# Exploring a minibinder interface with a putative PIN toxin

The target is a putative PIN-family toxin component of a toxin-antitoxin system from unclassified Alphaproteobacteria, possibly one domain of it: MMRLILDANVIVSSLIKPEGIPGVILREILFNNSHTLLLSEKIVNELRRVLRYPKVRKYISLSDDQLDFWVTSLEMIAHDVCPRFQYDPIVLEEPDDDTYIITAIEGKANCIISGDKHLLKLNPYKGLPILKPSDFLKSSH

The starting design is a 91-residue minibinder: RFFELLEEEVGEDKPFTEKQFFAVLDRMPHKDKPAAKKAFREFAEELFRSGPITFKEFRELLAEFLVSMPGGDFENFPEIVRLFEEEKEKR

The site is largely helical. The target's Leu30, Phe31, Phe69, Trp70, Met76 and Ile77 form a hydrophobic surface, bordered by its charged Arg48, Asp68, Glu75 and Asp80. All structures and binding outcomes here come from computer prediction, not experiment.

Each round changes the binder and is compared with the best design so far. Changes are carried forward only where stated.

## Round 1: valine 67 to phenylalanine, glutamate 87 to aspartate

Val67, in the binder's fourth helix, touches target Arg27 and Phe31, while Glu87 has no steady partner. What do a larger hydrophobe and a shorter acid do?

Prediction: Binding is about the same. Phe67 meets target Pro18, Leu26 and Arg27, and Asp87 pairs with target Arg49. Binder Leu66 loses target Leu30 and Leu74, perhaps offsetting those gains.

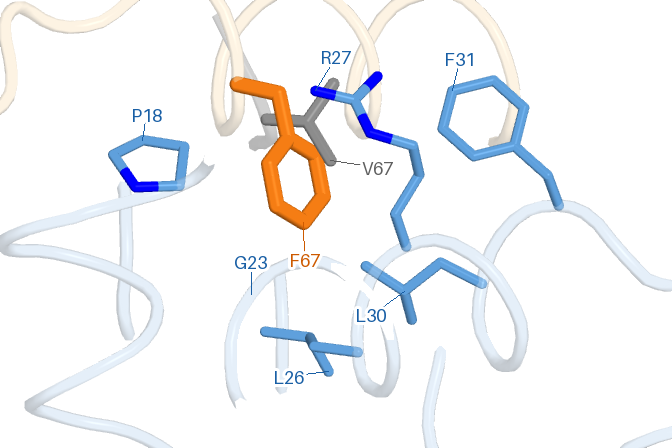
Valine 67 to phenylalanine near target Pro18, Leu26, Arg27 and Phe31, with the old side chain gray, the new one orange and target residues blue. Here and below, any dashes link polar atoms that lie close in one sampled model; the discussion ignores those that don't recur across predictions.

## Round 2: arginine 1 to phenylalanine, glutamate 64 to arginine, proline 70 to glycine, phenylalanine 74 to alanine

Arg1 grazes the target's Ala78–Asp80 loop, Glu64 touches target Phe31, Pro70 brushes target Leu15, and Phe74 has no steady partner. How much do these positions matter?

Prediction: Affinity is essentially unchanged. Phe1 rests against target Asp80, Arg64 keeps the Phe31 contact, and binder Gly71 gains a backbone hydrogen bond to Leu15. These positions appear tolerant.

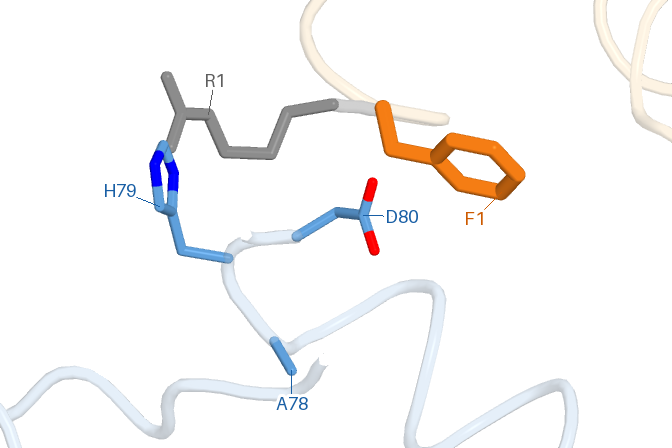
Arginine 1 to phenylalanine beside target Ala78, His79 and Asp80.

## Round 3: lysine 33 to arginine, phenylalanine 65 to leucine

Lys33 sits in a binder loop near the like-charged target Arg48, and Phe65 lies against target Phe69. How does the complex respond?

Prediction: The changes are predicted to stabilize the complex and are carried forward. The binder shifts, and Leu65 only grazes Phe69. Arg33, still near Arg48, hydrogen-bonds to target Thr72 and forms a salt bridge with target Glu75. Arginine's longer reach plausibly helps, though neither change is tested alone.

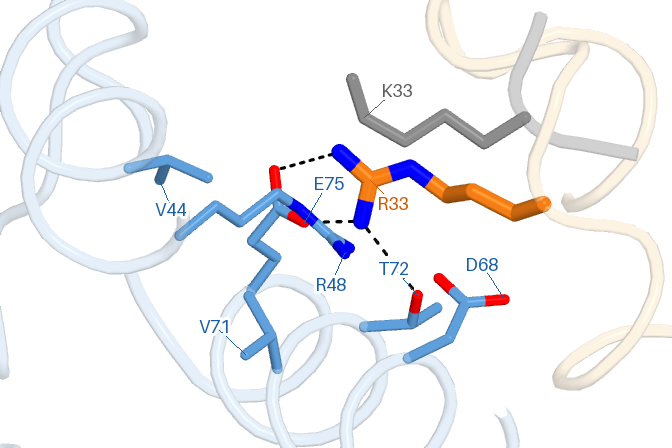
Lysine 33 to arginine among target Arg48, Asp68, Thr72 and Glu75.

## Round 4: leucine 62 to tyrosine, glutamate 64 to alanine

In the fourth helix, Leu62 contacts target Ser73, Met76 and Ile77, and Glu64 contacts target Phe31. What follows from enlarging one and trimming the other?

Prediction: Predicted binding is weaker. Tyr62 hydrogen-bonds to Ser73 but loses Met76, and Ala64 hardly reaches Phe31. The binder shifts, also pulling its Phe21 off Met76, which suggests that the ring fits poorly.

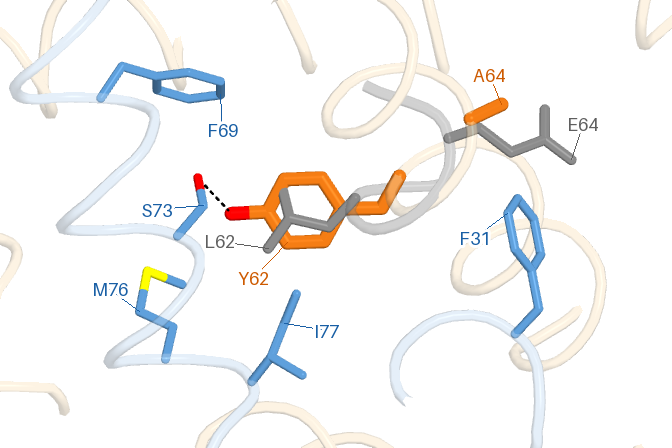
Leucine 62 to tyrosine and glutamate 64 to alanine, with target Phe31, Ser73, Met76 and Ile77.

## Round 5: phenylalanine 21 to glutamate, alanine 35 to isoleucine, phenylalanine 40 to tyrosine, glutamate 60 to valine

Phe21 and Phe40 both touch target Met76, and Phe40 also meets target Phe69. Ala35 lies against target Asp65 and Asp68, while Glu60 skims target Phe31. What is the net effect?

Prediction: Predicted affinity decreases. Tyr40 keeps its partners, but Glu21 scarcely reaches Met76 and Ile35 has no steady contact. Replacing a ring with a charge beside methionine is one likely cost.

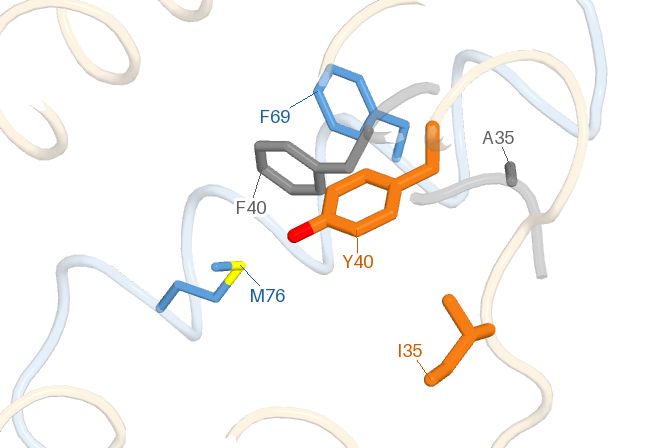
Phenylalanine 40 to tyrosine and alanine 35 to isoleucine, with target Phe69 and Met76 and the old binder overlaid on the new pose.

## Round 6: leucine 62 to lysine, valine 67 to glutamine

Leu62 touches target Ser73, Met76 and Ile77, and Val67 touches target Arg27 and Phe31. How do polar replacements fare?

Prediction: Binding is predicted to be far weaker, and no reliable arrangement of the complex emerges. Burying lysine's charge against methionine and isoleucine is probably costly, though glutamine may contribute.

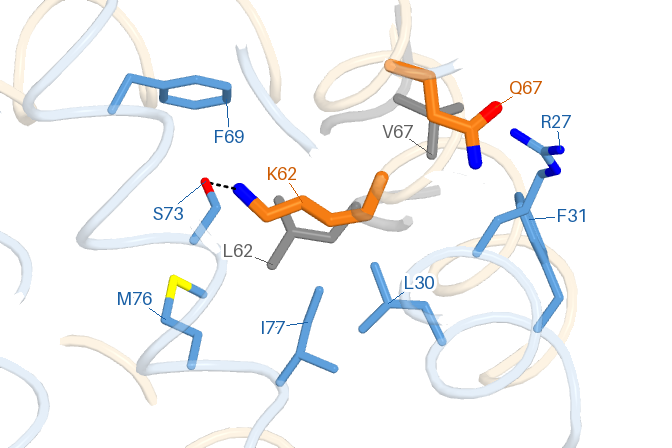
Leucine 62 to lysine and valine 67 to glutamine, with target Arg27, Phe31, Met76 and Ile77.

## Round 7: arginine 59 to aspartate, leucine 62 to alanine, alanine 63 to valine, leucine 66 to aspartate

Arg59 hydrogen-bonds to the backbone of target Ile29 and Leu30. Leu62, Ala63 and Leu66 together cover target Leu30, Phe31, Trp70, Met76 and Ile77. What happens when this helix face is rewritten?

Prediction: Predicted affinity falls sharply, leaving the binder's placement uncertain. Aspartate cannot donate arginine's hydrogen bonds, and losing both leucines probably strips away much of the hydrophobic contact.

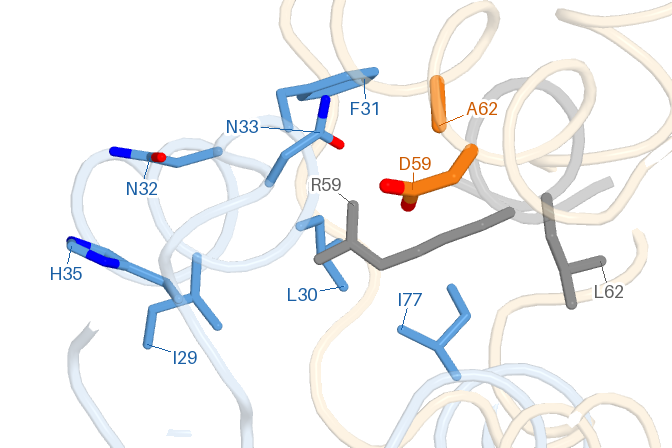
Arginine 59 to aspartate and leucine 62 to alanine near target Ile29, Leu30 and Ile77, with the variant overlaid on the earlier pose.

## Round 8: glutamate 4 to glutamine, alanine 35 to proline

Glu4, in the first helix, hydrogen-bonds to target His79. Ala35, in the third, touches target Asp65 and Asp68. How much rests on these contacts?

Prediction: Predicted binding holds steady. Gln4 loses the hydrogen bond and Pro35 only brushes Asp68, so these edge contacts seem dispensable.

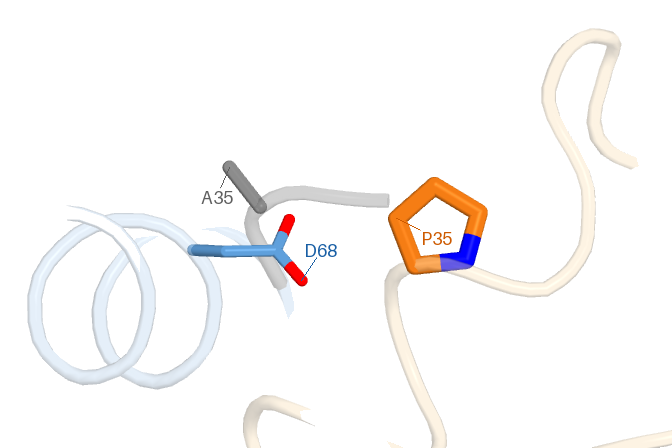
Alanine 35 to proline beside target Asp68, with the old binder overlaid on the new pose.

## Round 9: histidine 30 to glycine, leucine 66 to isoleucine

The loop residue His30 has no steady partner. Leu66 nestles among target Leu30, Trp70, Ser73 and Leu74. What do a flexible loop residue and a differently branched hydrophobe bring?

Prediction: This design is predicted to bind more tightly and becomes the best design so far. Ile66 keeps leucine's partners and adds target Ile77. Gly30 grazes target Glu41, and nearby binder Met28 gains target Glu75. Better packing, a relaxed loop or both could be responsible.

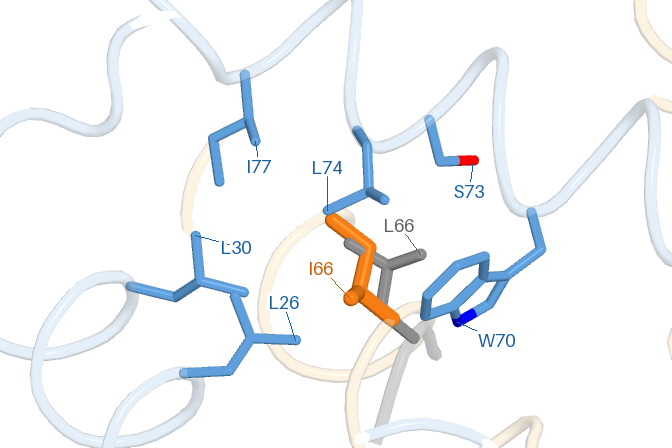
Leucine 66 to isoleucine among target Leu30, Trp70, Leu74 and Ile77.

## Round 10: arginine 1 to methionine, valine 67 to alanine

Arg1 now makes backbone hydrogen bonds with target Glu75 and Ala78 and touches target Asp80. Val67 meets target Arg27 and Phe31. Do these side chains matter?

Prediction: Computed affinity stays level, and both replacements keep the same partners. Backbone bonds need no particular side chain, and alanine apparently suffices at position 67.

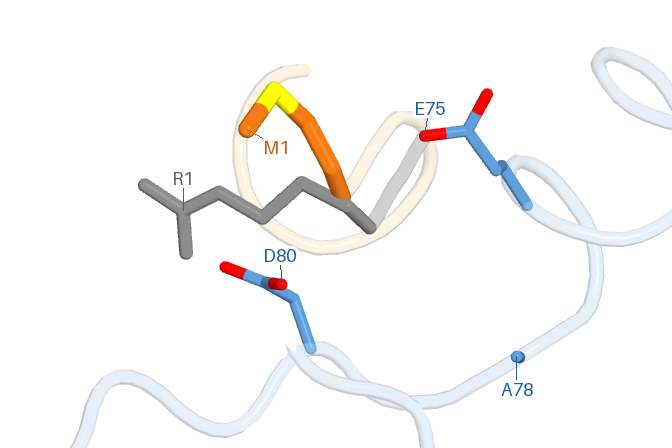
Arginine 1 to methionine beside target Glu75, Ala78 and Asp80.

## Round 11: leucine 62 to tyrosine, methionine 69 to tyrosine

Leu62 touches target Ser73, Met76 and Ile77, while Met69, further along the helix, touches target Gln66, Phe69 and Trp70. How do two aromatic rings fare here?

Prediction: The pair is predicted to destabilize the complex greatly. Tyr62 hydrogen-bonds to Ser73 but loses Met76 and Ile77, and Tyr69 finds no steady partner. The rigid rings probably fit less well than the aliphatic chains.

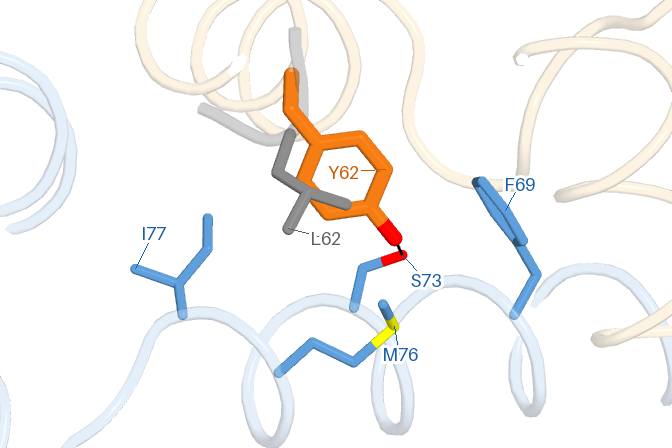
Leucine 62 to tyrosine near target Phe69, Ser73, Met76 and Ile77.

## Round 12: arginine 33 to asparagine, phenylalanine 58 to arginine

Arg33 touches target Thr72 and pairs with target Glu75. Phe58, in the fourth helix, rests against target Met76. What does relocating the positive charge do?

Prediction: Predicted binding is much weaker, with no dependable binding geometry. Asparagine cannot form the salt bridge, and Arg58 would bring charge into the hydrophobic cluster around Met76. Either could be decisive.

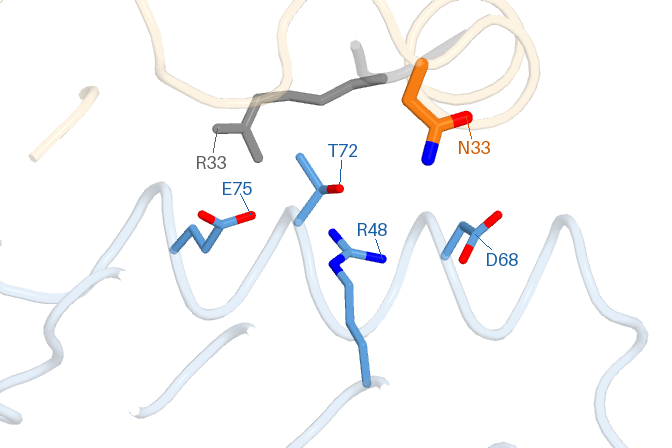
Arginine 33 to asparagine with target Arg48, Asp68, Thr72 and Glu75.

## Round 13: glutamate 4 to histidine, isoleucine 66 to proline

Glu4 hydrogen-bonds to target His79. Ile66 contacts target Leu30, Trp70, Ser73, Leu74 and Ile77. How does the binder accommodate these replacements?

Prediction: It is predicted to bind far more weakly, in a different pose. Pro66 meets target Leu15, Pro18 and Trp70, and His4 has no steady partner. Round 8 tolerates losing the His79 bond, so the likelier cause is proline, which distorts helices.

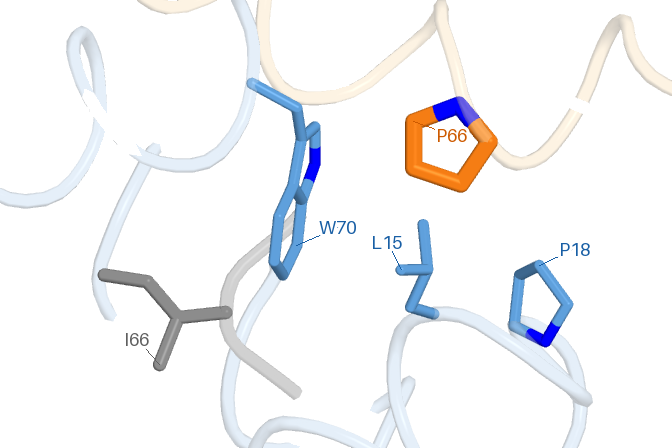
Isoleucine 66 to proline near target Leu15, Pro18 and Trp70, with the old binder overlaid on the new pose.

## Round 14: arginine 1 to serine, alanine 39 to arginine, proline 70 to alanine, glycine 71 to glutamate

Arg1 bonds through its backbone to target Glu75 and Ala78, and Ala39 touches target Phe69. Pro70 touches target Leu15 and Pro18, while Gly71 has no steady partner. What do these changes add up to?

Prediction: Predicted affinity increases, and all four are carried forward. Ser1 hydrogen-bonds to target His79 and the Asp80 backbone. Arg39 keeps Phe69, Ala70 keeps Leu15, and Glu71 reaches Pro18. Replacing proline and glycine may also steady the fourth helix, but no single change can be credited.

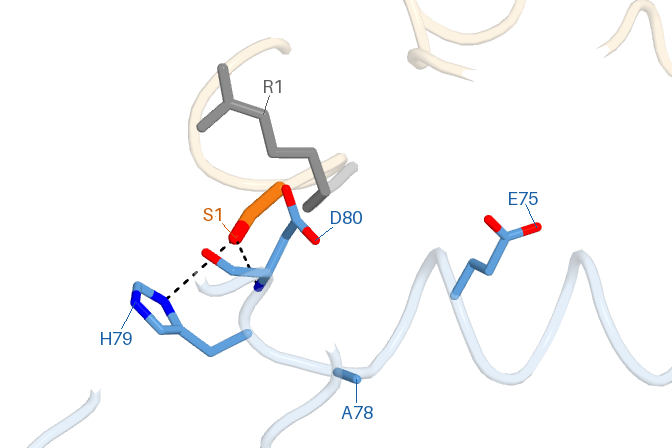
Arginine 1 to serine beside target Glu75, Ala78, His79 and Asp80.

## Round 15: methionine 28 to proline, alanine 36 to isoleucine, leucine 65 to isoleucine, alanine 70 to serine

Met28 touches target Glu75 and Met76. Ala36 lies against target Phe69 and Thr72, with a backbone hydrogen bond to target Asp68. Leu65 also meets Phe69, and Ala70 meets target Leu15. Which way does binding move?

Prediction: The changes are predicted to destabilize the complex. Ile65 keeps Phe69 and Ser70 hydrogen-bonds to target Trp70, but Pro28 loses its partners and Ile36 loses the backbone bond. Binder Arg33 switches from Glu75 to Asp68. The losses apparently outweigh the gains.

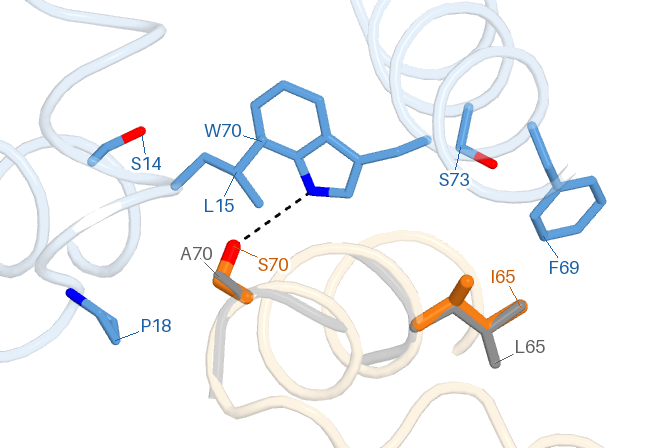
Alanine 70 to serine and leucine 65 to isoleucine near target Leu15, Pro18, Phe69 and Trp70.

## Round 16: glutamate 4 to aspartate, phenylalanine 21 to leucine, arginine 59 to lysine, leucine 65 to arginine

Glu4 bonds to target His79, while Phe21, Arg59 and Leu65 touch target Met76, Ile77 and Phe69, respectively. What do three conservative changes and one new charge do?

Prediction: The design is predicted to bind more weakly. Lys59 and Arg65 keep their partners, but the binder shifts and Asp4 loses His79. Leu21 only skims Met76, and binder Phe3 loses it too. Thinner coverage of that methionine is a plausible cause.

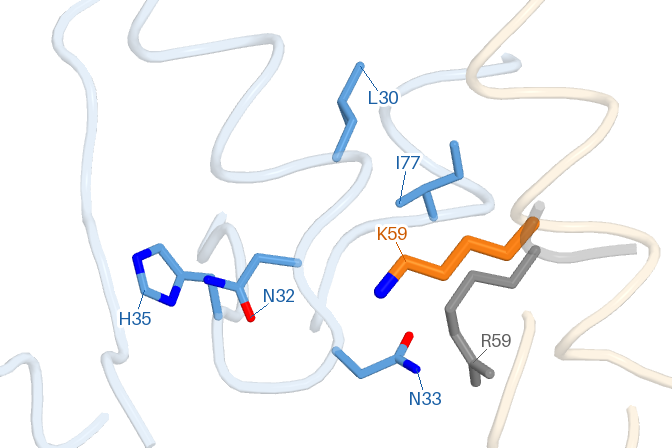
Arginine 59 to lysine near target Leu30, Asn33 and Ile77.

## Round 17: alanine 36 to leucine, leucine 62 to isoleucine

Ala36 sits against target Asp68, Phe69 and Thr72, and Leu62 against target Ser73, Met76 and Ile77. How do hydrophobes of a different size or shape fare?

Prediction: Computed affinity decreases. Ile62 loses Met76, and Leu36 loses the backbone bond to Asp68, as isoleucine does in round 15. Position 36 may need a small residue to let its helix approach closely.

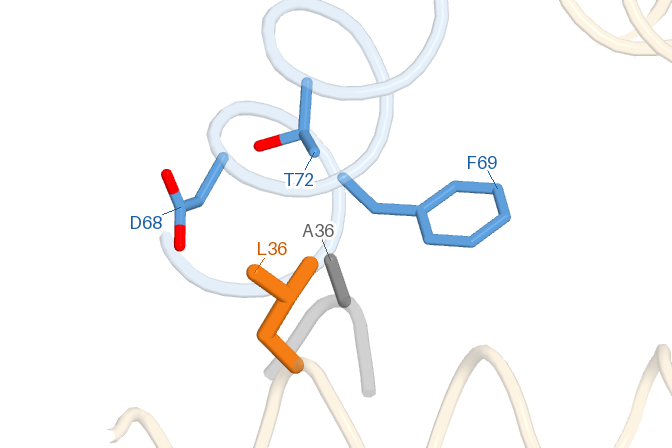
Alanine 36 to leucine beside target Asp68, Phe69 and Thr72.

## Round 18: phenylalanine 2 to arginine, lysine 31 to arginine

Phe2, in the first helix, touches target Met76, while the loop residue Lys31 has no steady partner. What does arginine offer at each?

Prediction: Predicted binding weakens. Arg2 leaves Met76 and only grazes target Asp80, and Arg31 finds no partner either. Binder Ser1 moves against Met76 but is probably a poor substitute for the ring.

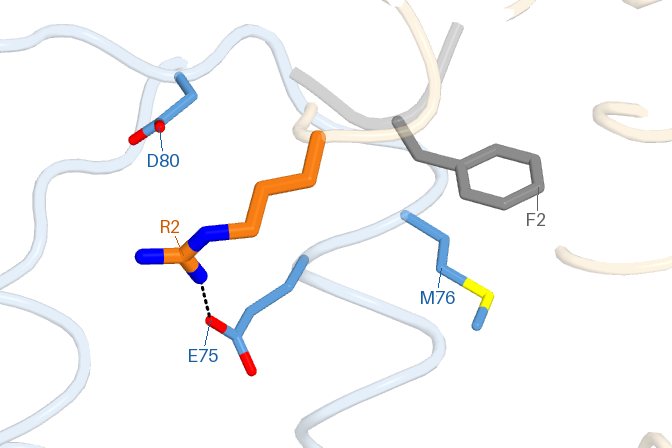
Phenylalanine 2 to arginine near target Glu75, Met76 and Asp80.

## Round 19: lysine 31 to valine, arginine 33 to isoleucine, leucine 62 to isoleucine, alanine 63 to arginine

Lys31 has no steady partner, and Arg33 pairs with target Glu75. Leu62 touches target Ser73, Met76 and Ile77, and Ala63 touches target Leu30 and Phe31. What follows from a more hydrophobic loop and a more charged helix?

Prediction: Predicted affinity drops steeply. Ile62 keeps leucine's partners, Arg63 adds a hydrogen bond to the Leu30 backbone, and Val31 reaches target Thr72. Ile33 touches target Asp68 but cannot form a salt bridge. That loss may contribute, though the contacts do not fully explain so large a drop.

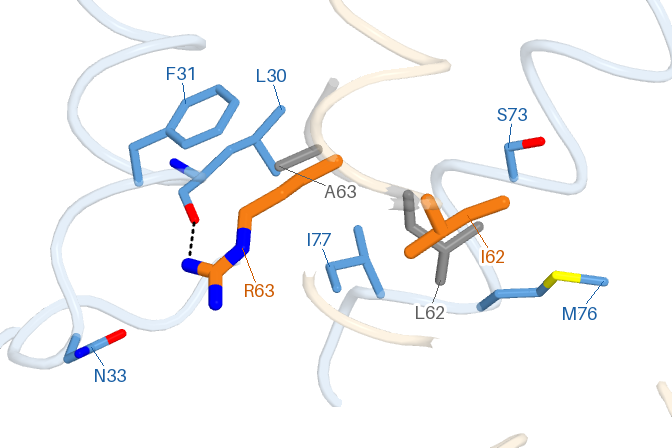
Alanine 63 to arginine and leucine 62 to isoleucine near target Leu30, Phe31, Met76 and Ile77.

## The final design

The best design overall comes from round 14 and includes the changes from rounds 3 and 9: SFFELLEEEVGEDKPFTEKQFFAVLDRMPGKDRPAAKKRFREFAEELFRSGPITFKEFRELLAELIVSMAEGDFENFPEIVRLFEEEKEKR

Its predicted binding is far stronger than that of the starting design, and its interface is modelled with confidence.

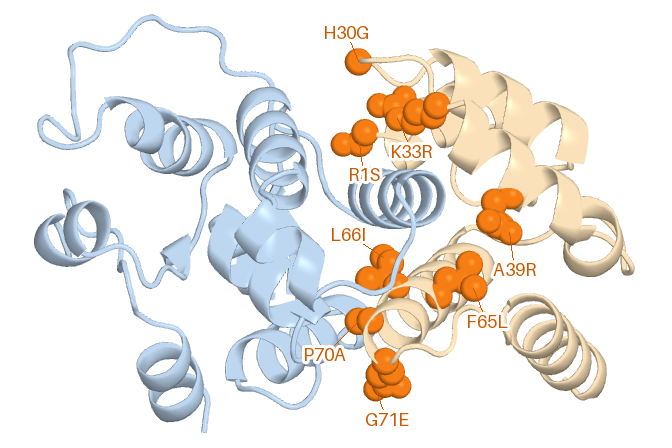
The final complex, with the target pale blue, the binder pale orange and side chains that differ from the start shown as orange spheres.

## What this target wants from a binder

The predictions favor a helix that lays aliphatic side chains across the target's hydrophobic surface. Binder Leu62 covers target Met76 and Ile77, Ile66 sits among target Leu30, Trp70 and Leu74, and Met69 meets target Phe69 and Trp70. They also favor enclosing target Met76 with binder phenylalanines 2, 21, 40 and 58, together with Met28.

At the edge, the favored designs have arginine at binder position 33 to pair with target Glu75, and a small alanine at 36. Binder position 1 accepts varied side chains, 67 accepts small or large hydrophobes, and the hydrogen bond from 4 appears optional.

The predictions disfavor charges at binder positions 2, 21, 58, 62 and 66, tyrosine at 62 or 69, proline at 66 and bulk at 36. Because changes are always tested in groups, these preferences remain inferences. Across the rounds, an added hydrogen bond does not appear to make up for lost hydrophobic contact.